# Minibinder variants against a Culicinae SWIM-type domain-containing protein

The starting design is a 91-residue minibinder that sets a strand and a helix against a SWIM-type domain-containing protein from Culicinae.

Target sequence: MEKVSVSLGQVLDYVGDSVRPLREGQNVFDSGHIVCIGYNQKTPDYLRLAAYVLQSSHPSDIPHELELKIGTDYRKWLLKCSCKAGTARCKHIVACLLHLCQ

Starting design: GVSMSAEERVEIENGRVVLRGKVTIILERKGKRKELEFNSTVFNRDGEIRPHVDLVVEFEDEEESEIIKEEVLKYRRRAARRYRREVKKAQ

Computed backbone of the complex, before any changes:
Amino acid sequence: MEKVSVSLGQVLDYVGDSVRPLREGQNVFDSGHIVCIGYNQKTPDYLRLAAYVLQSSHPSDIPHELELKIGTDYRKWLLKCSCKAGTARCKHIVACLLHLCQ
Amino acid sequence: GVSMSAEERVEIENGRVVLRGKVTIILERKGKRKELEFNSTVFNRDGEIRPHVDLVVEFEDEEESEIIKEEVLKYRRRAARRYRREVKKAQ
């Protein structure tokens, strides 16, 4: 049984044709804004993760909290961030995905 | 309780000060002991001090995740302060 993991190819497929979320996510990762990532649940079929990422413009504020459910099919990933942008492909989510594929 | 210790070293890479650390967090909670080890790298990029931490852990529950988050934040602040002092020493 193959373990669930995050590959760079899956991250690229998730972000699709848009370069901006990938570029901005890489900047968040390179800036060291990921506080930590942890999994709450690890099963053969999926990972449930929590992550904390500093706010880019207000790094002393309470970090953004992310909830990530990751399976083998990136199209079924459920990824949430507490930021006001709230979009599925926000830079904080992409930064965490990039960290996980390292 | 929770405690944190670090073994840190100062290096010069490409004319820049780099602070590297091996950090240990010991968490004792609900009759269980959890020991977390991670690496840190602190350097200056584009005028900003950038503490990088490579920690990925297993959280037992939401309270534990908050405790670990806060300890990592404390370490990041401490590491940035030491980095600034080491840069001044190198001047």
């Amino acid at each position: 049984m193959e373990k669930v993991s995050v590959s760079l190819g899956q991250v690229l497929d998730y972000v699709g044709d848009s370069v901006r979320p990938l570029r901005e996510g890489q900047n968040v990762f390179d800036s060291g804004h990921i506080v930590c990532i942890g999994y709450n649940q690890k099963t053969p079929d999926y990972l449930r993760l929590a992550a904390y990422v500093l706010q880019s413009s207000h790094p002393s504020d309470i970090p953004h909290e992310l909830e990530l459910k990751i399976g083998t099919d990136y199209r079924k990933w459920l990824l949430k961030c507490s930021c006001k942008a709230g979009t599925a492909r926000c830079k904080h989510i992409v930064a965490c995905l990039l960290h996980l594929c390292q | 309780g929770v405690s944190m210790s670090a073994e840190e070293r100062v290096e010069i890479e490409n004319g820049r000060v780099v602070l590297r650390g091996k950090v240990t967090i010991i968490l004792e909670r609900k009759g269980k002991r959890k020991e977390l080890e991670f690496n840190s790298t602190v350097f200056n990029r584009d005028g900003e001090i950038r503490p990088h931490v490579d920690l990925v852990v297993e959280f037992e529950d939401e309270e534990e995740s908050e405790i670990i988050k806060e300890e990592v934040l404390k370490y990041r602040r401490r590491a940035a302060r030491r980095y600034r002092r080491e840069v001044k020493k190198a001047q």

Binder Val57 and Phe59 pair through their backbones with the target strand carrying Ile37 and Tyr39. The binder's first helix lies across target Val35, Tyr52 and Pro63, while its fourth strand meets target Ser31 and Gly32. All structures and binding effects here are computed, with no experimental test.

## Arg76His

Binder Arg76, in the helix, hydrogen-bonds to the backbone of target Gly32. The predicted change in binding for Arg76His is a decrease from the starting design. The variant has no reliable placement on the target; histidine may be too short to reach that backbone.

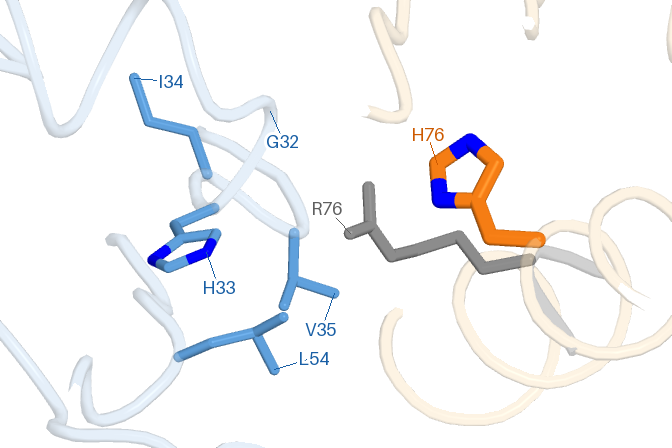
Arg76His laid onto the earlier design's pose near target Gly32 and Val35, with the old side chain gray, the new one orange and target residues blue. Dashes in these pictures mark polar contacts in a single prediction; the text follows the consensus of the predictions, so the two can differ.

## Val72Trp

Binder Val72 rests against target Val35 from the helix. In the Val72Trp variant, the interaction is predicted to weaken. The model settles on no clear binding arrangement, possibly because an indole is too large for a spot that accommodates valine.

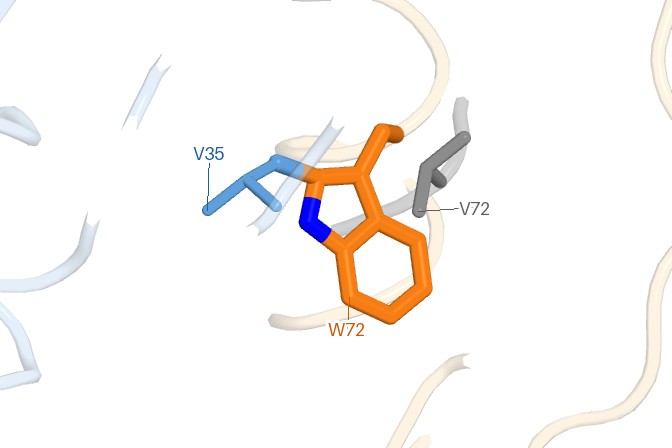
Val72Trp beside target Val35.

## Glu48Lys/Ser65Asn

Binder Glu48, in the fourth strand, grazes target His33, and binder Ser65, in the helix, lies against target Tyr52 and hydrogen-bonds to it. With Glu48Lys/Ser65Asn, predicted recognition is far poorer than in the starting design. No dependable complex emerges, and the charge reversal cannot be separated from the larger polar group at position 65.

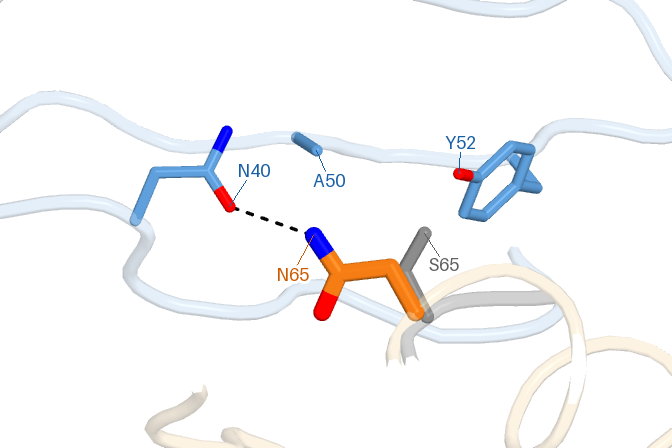
Ser65Asn near target Asn40, Ala50 and Tyr52.

## Leu73Tyr

Binder Leu73 sits in the helix against target Val35 and Pro63. Once Leu73Tyr is made, the modelled interaction is severely undermined. Docking becomes uncertain, perhaps because a rigid, hydroxyl-bearing ring fits this nonpolar patch poorly. The starting design remains the best design so far.

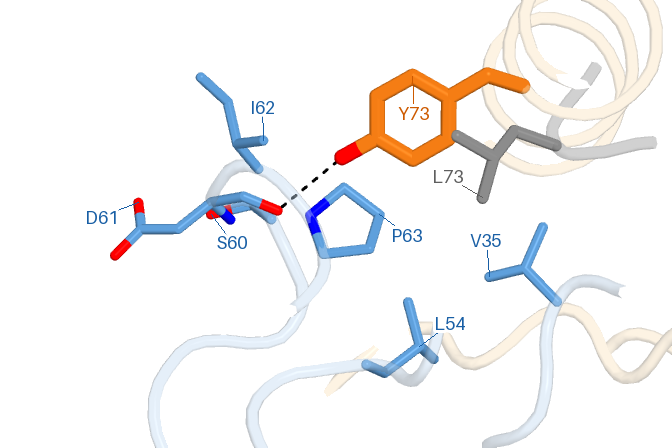
Leu73Tyr near target Val35, Leu54, Ile62 and Pro63.

## Arg50Ile/Lys69Trp

Binder Arg50, in the fourth strand, hydrogen-bonds to target Ser31, while binder Lys69, in the helix, leans on target Tyr52. Arg50Ile/Lys69Trp is predicted to make the binder more potent, and both swaps are carried forward.

Binder Ile50 nestles against target Ser31, and the tryptophan spans target Tyr52, Ile62 and Pro63. Elsewhere, binder Arg45 gains hydrogen bonds to target Asn27 and Ser31, binder His52 meets target Phe29, and binder Glu66 no longer sits near the like-charged target Glu65. Broader nonpolar burial plausibly helps, though neither swap can take the credit alone.

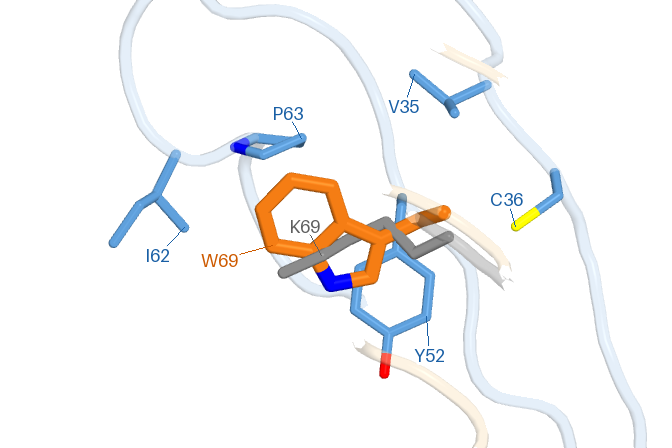
Lys69Trp near target Tyr52, Ile62 and Pro63.

## Val57His

Binder Val57, in the fifth strand, makes backbone hydrogen bonds with target Ile37 and Tyr39. Val57His is predicted to be affinity-reducing relative to the best design so far. Those bonds persist, but binder Phe59 loses contact with target Ala50 and Tyr52. Valine, which favors strands, may help hold that nearby ring in place.

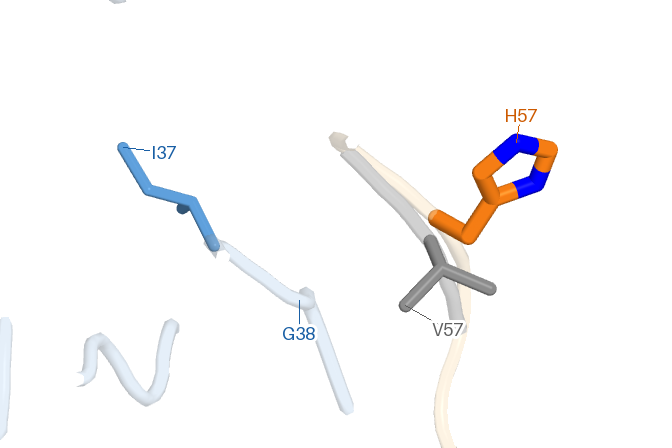
Val57His beside target Ile37 and Gly38.

## Ile50Phe

Binder Ile50 lies against target Ser31. For Ile50Phe, the computed change in binding is a large decrease. The binder's position is left unresolved, suggesting that this site has trouble accommodating an aromatic ring.

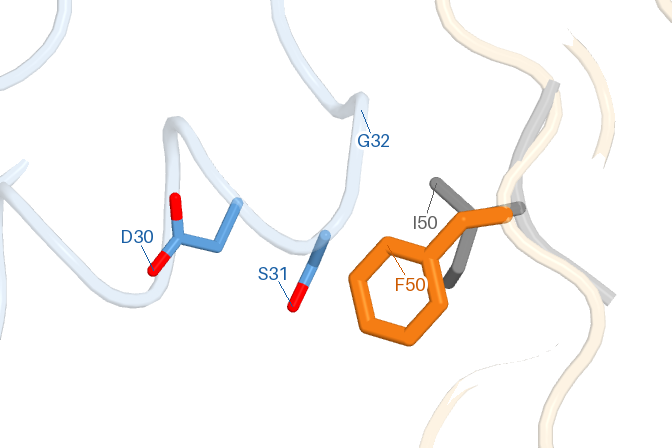
Ile50Phe laid onto the earlier design's pose near target Asp30, Ser31 and Gly32.

## Pro51Ile

Binder Pro51, in the fourth strand, only brushes target Gly32. In the Pro51Ile variant, the predicted interaction is strengthened, and the swap joins the best design so far.

Isoleucine makes equally little contact, and binder Arg45 loses its hydrogen bond to target Asn27, so the contacts do not explain the gain. Replacing proline, which lacks a backbone NH, may give a more regular strand.

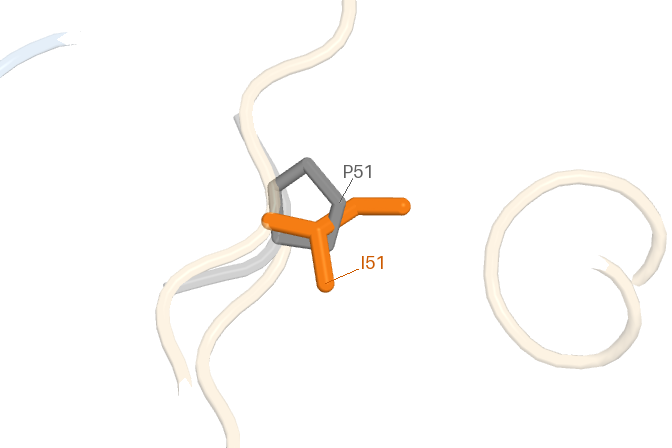
Pro51Ile, with no target residue close enough to be drawn.

## Phe59Leu

Binder Phe59, in the loop before the helix, covers target Ile37, Gly38, Ala50 and Tyr52 and shares a backbone hydrogen bond with target Tyr39. With Phe59Leu, modelled recognition is far poorer than in the best design so far. Leucine keeps the backbone bond but packs only against target Gly38, and is probably too small to cover this surface.

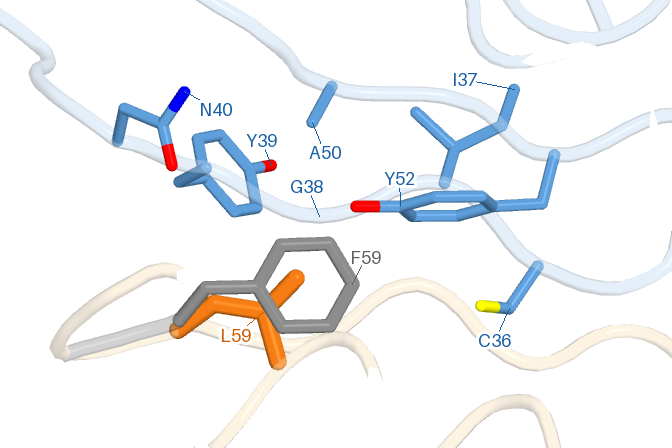
Phe59Leu near target Ile37, Gly38, Ala50 and Tyr52.

## Phe59Asp

This design puts aspartate in place of the binder ring lying over target Gly38 and Ala50. Once Phe59Asp is made, the interaction is expected to be greatly undermined. No trustworthy pose results. A short carboxylate likely gives up the packing and is costly to strip of water.

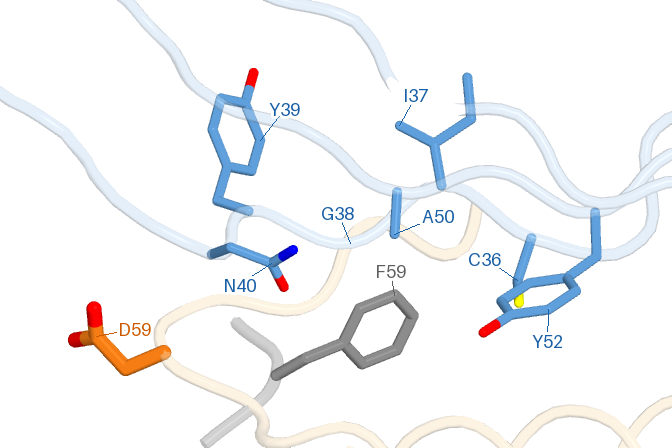
Phe59Asp near target Gly38, Tyr39 and Ala50.

## Phe59Glu

Glutamate, a methylene longer than aspartate, replaces the same binder ring over target Gly38 and Ala50. Phe59Glu renders the binder much less potent in the prediction. Its placement is again uncertain, and extra reach apparently does not offset a charge on a largely nonpolar patch.

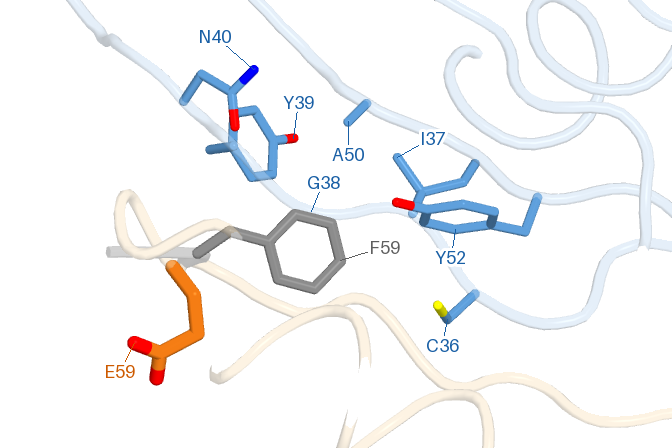
Phe59Glu near target Gly38, Asn40 and Ala50.

## Arg45Ala/Phe59Tyr

Binder Arg45, in the third strand, hydrogen-bonds to target Ser31, and binder Phe59 covers the patch around target Gly38. Arg45Ala/Phe59Tyr is predicted to be strongly affinity-reducing. The modelled complex is too uncertain to interpret. The missing arginine, the added hydroxyl or both could be responsible.

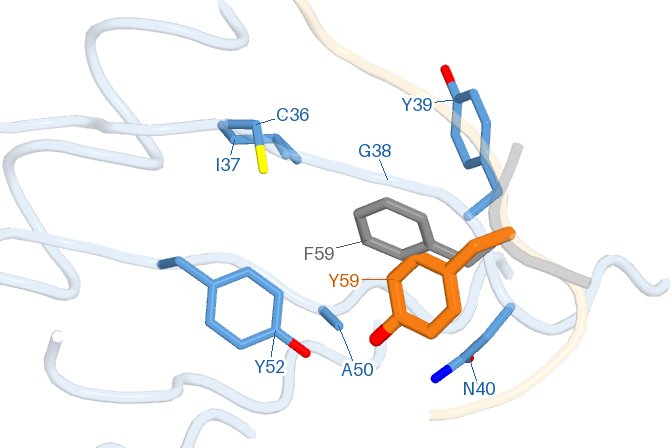
Phe59Tyr laid onto the earlier design's pose near target Gly38, Ala50 and Tyr52.

## Glu48Asp/Ile50Glu

Binder Glu48 skims target His33, and binder Ile50 rests on target Ser31. The predicted change in binding for Glu48Asp/Ile50Glu is a steep decrease.

The aspartate finds no consistent partner, while the new glutamate still touches target Ser31. Binder Arg45 loses its hydrogen bond to that serine, and target Ile37 loses its backbone bond with binder Leu55 and its packing with binder Val56. A new negative charge may divert the arginine, but the effects of the swaps cannot be separated.

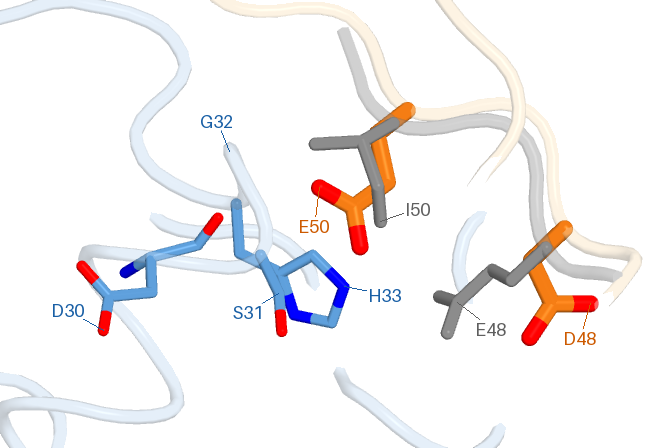
Glu48Asp/Ile50Glu near target Asp30, Ser31, Gly32 and His33.

## Ile50Trp

Tryptophan replaces binder Ile50 at its contact with target Ser31. In the Ile50Trp variant, the computed interaction is greatly weakened. As with phenylalanine, no convincing pose appears, which fits the idea of limited room for rigid bulk.

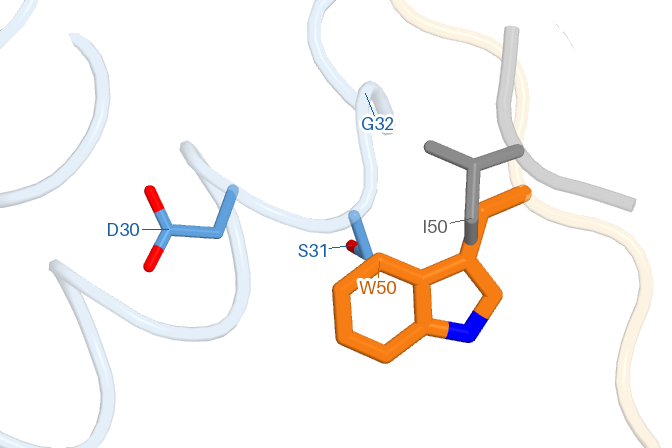
Ile50Trp near target Asp30, Ser31 and Gly32.

## Ile51Leu/Trp69Ala

Binder Ile51 hardly reaches target Gly32, whereas binder Trp69 lies across target Tyr52, Ile62 and Pro63. With Ile51Leu/Trp69Ala, predicted recognition is poorer than in the best design so far.

Leucine stays marginal, and alanine retains only target Tyr52. Binder Val56 parts from target Ile37, binder Phe59 parts from target Tyr52, and binder Glu66 again approaches target Glu65. Losing the indole is a plausible cause, although the leucine may contribute.

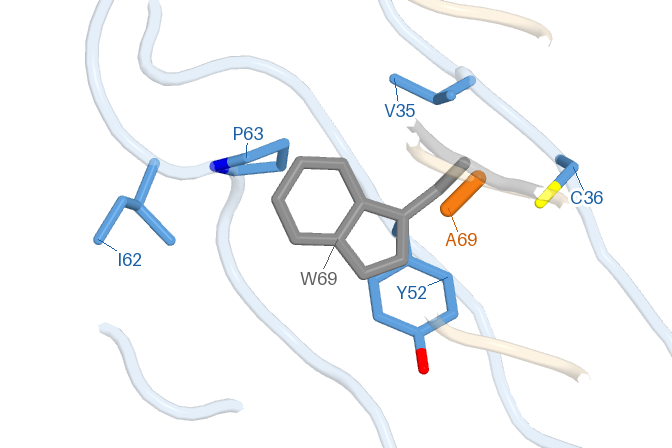
Trp69Ala near target Tyr52, Ile62 and Pro63.

## Ser65Phe

Binder Ser65 touches target Tyr52 and hydrogen-bonds to it. Once Ser65Phe is made, the modelled interaction is strengthened, and this becomes the best design so far.

The ring gives up the hydrogen bond but spreads over target Cys36, Ile37, Gly38, Ala50, Ala51 and Tyr52. Binder Phe59 trades target Ile37 and Tyr52 for Tyr39 and Asn40, binder Trp69 releases target Ile62, and binder Glu62 gains a salt bridge with target Arg48. The target's small glycine and alanine probably leave a hollow that the ring fills.

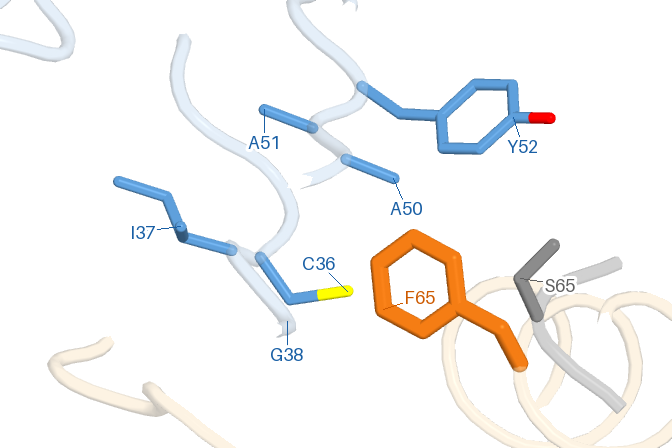
Ser65Phe near target Cys36, Gly38, Ala50 and Tyr52.

## Phe65Gln

Binder Phe65 covers the target sheet around Gly38, Ala50 and Tyr52. Phe65Gln is predicted to render the binder far less potent.

Glutamine hydrogen-bonds to target Asn40 and Tyr52 but packs only against the tyrosine. Neighboring contacts rearrange, with binder Phe59 regaining target Tyr52 and binder Glu62 losing its salt bridge. Hydrogen bonds seem a poor substitute for nonpolar coverage here.

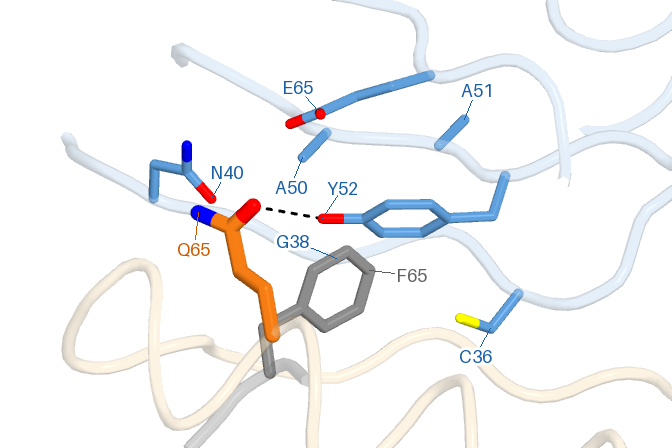
Phe65Gln near target Gly38, Asn40, Ala50 and Tyr52.

## Glu62Phe

Binder Glu62, early in the helix, forms a salt bridge with target Arg48 while lying near the like-charged target Glu65. Glu62Phe is computed to be affinity-reducing, so glutamate stays. The ring contacts target Ala50, but the lost salt bridge appears to outweigh both this packing and any relief from repulsion.

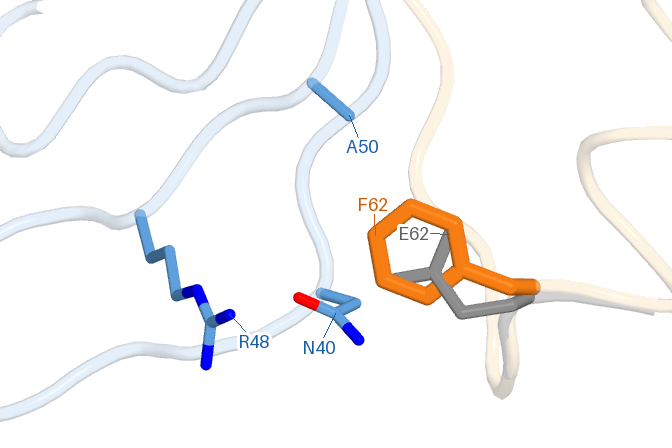
Glu62Phe near target Asn40, Arg48 and Ala50.

## Arg50Ile/Pro51Ile/Ser65Phe/Lys69Trp

The best design overall carries these four swaps. It is predicted to bind far better than the starting design, and its interface is modelled with confidence.

Final sequence: GVSMSAEERVEIENGRVVLRGKVTIILERKGKRKELEFNSTVFNRDGEIIIHVDLVVEFEDEEEFEIIWEEVLKYRRRAARRYRREVKKAQ

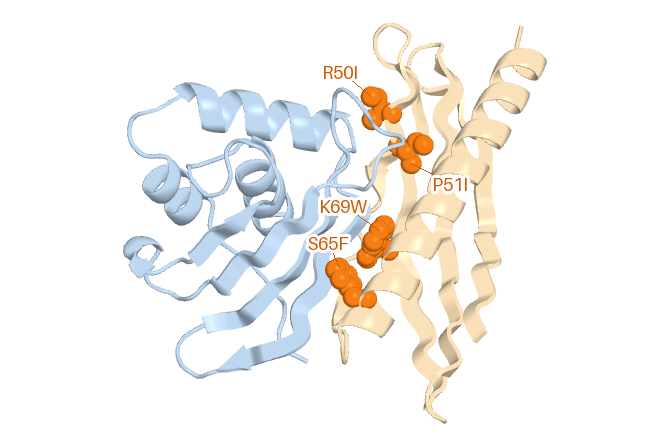
The whole final complex, with the target pale blue, the binder pale orange and the side chains that differ from the start as orange spheres.

## What this target wants from a binder

The predictions favor backbone pairing with target Ile37 and Tyr39, supplied by binder Leu55, Val57 and Phe59, together with aromatic cover for the adjoining sheet. Phenylalanines at binder positions 59 and 65 lie over target Gly38 and Ala50, and binder Trp69 bridges target Tyr52 and Pro63, though it is only ever varied alongside another swap. Aliphatic side chains at binder positions 72 and 73 suit target Val35.

Around this core, the models favor binder Glu62 opposite target Arg48 and the long reach of binder Arg76 to the backbone of target Gly32. Binder Ile50 and Arg45 meet target Ser31 in the best design, and isoleucine is preferred to proline at binder position 51.

On the binder, the predictions argue against aromatic bulk at 50, 72 and 73, histidine at 57 or 76, leucine or an acid at 59, phenylalanine at 62, and polar side chains at 65.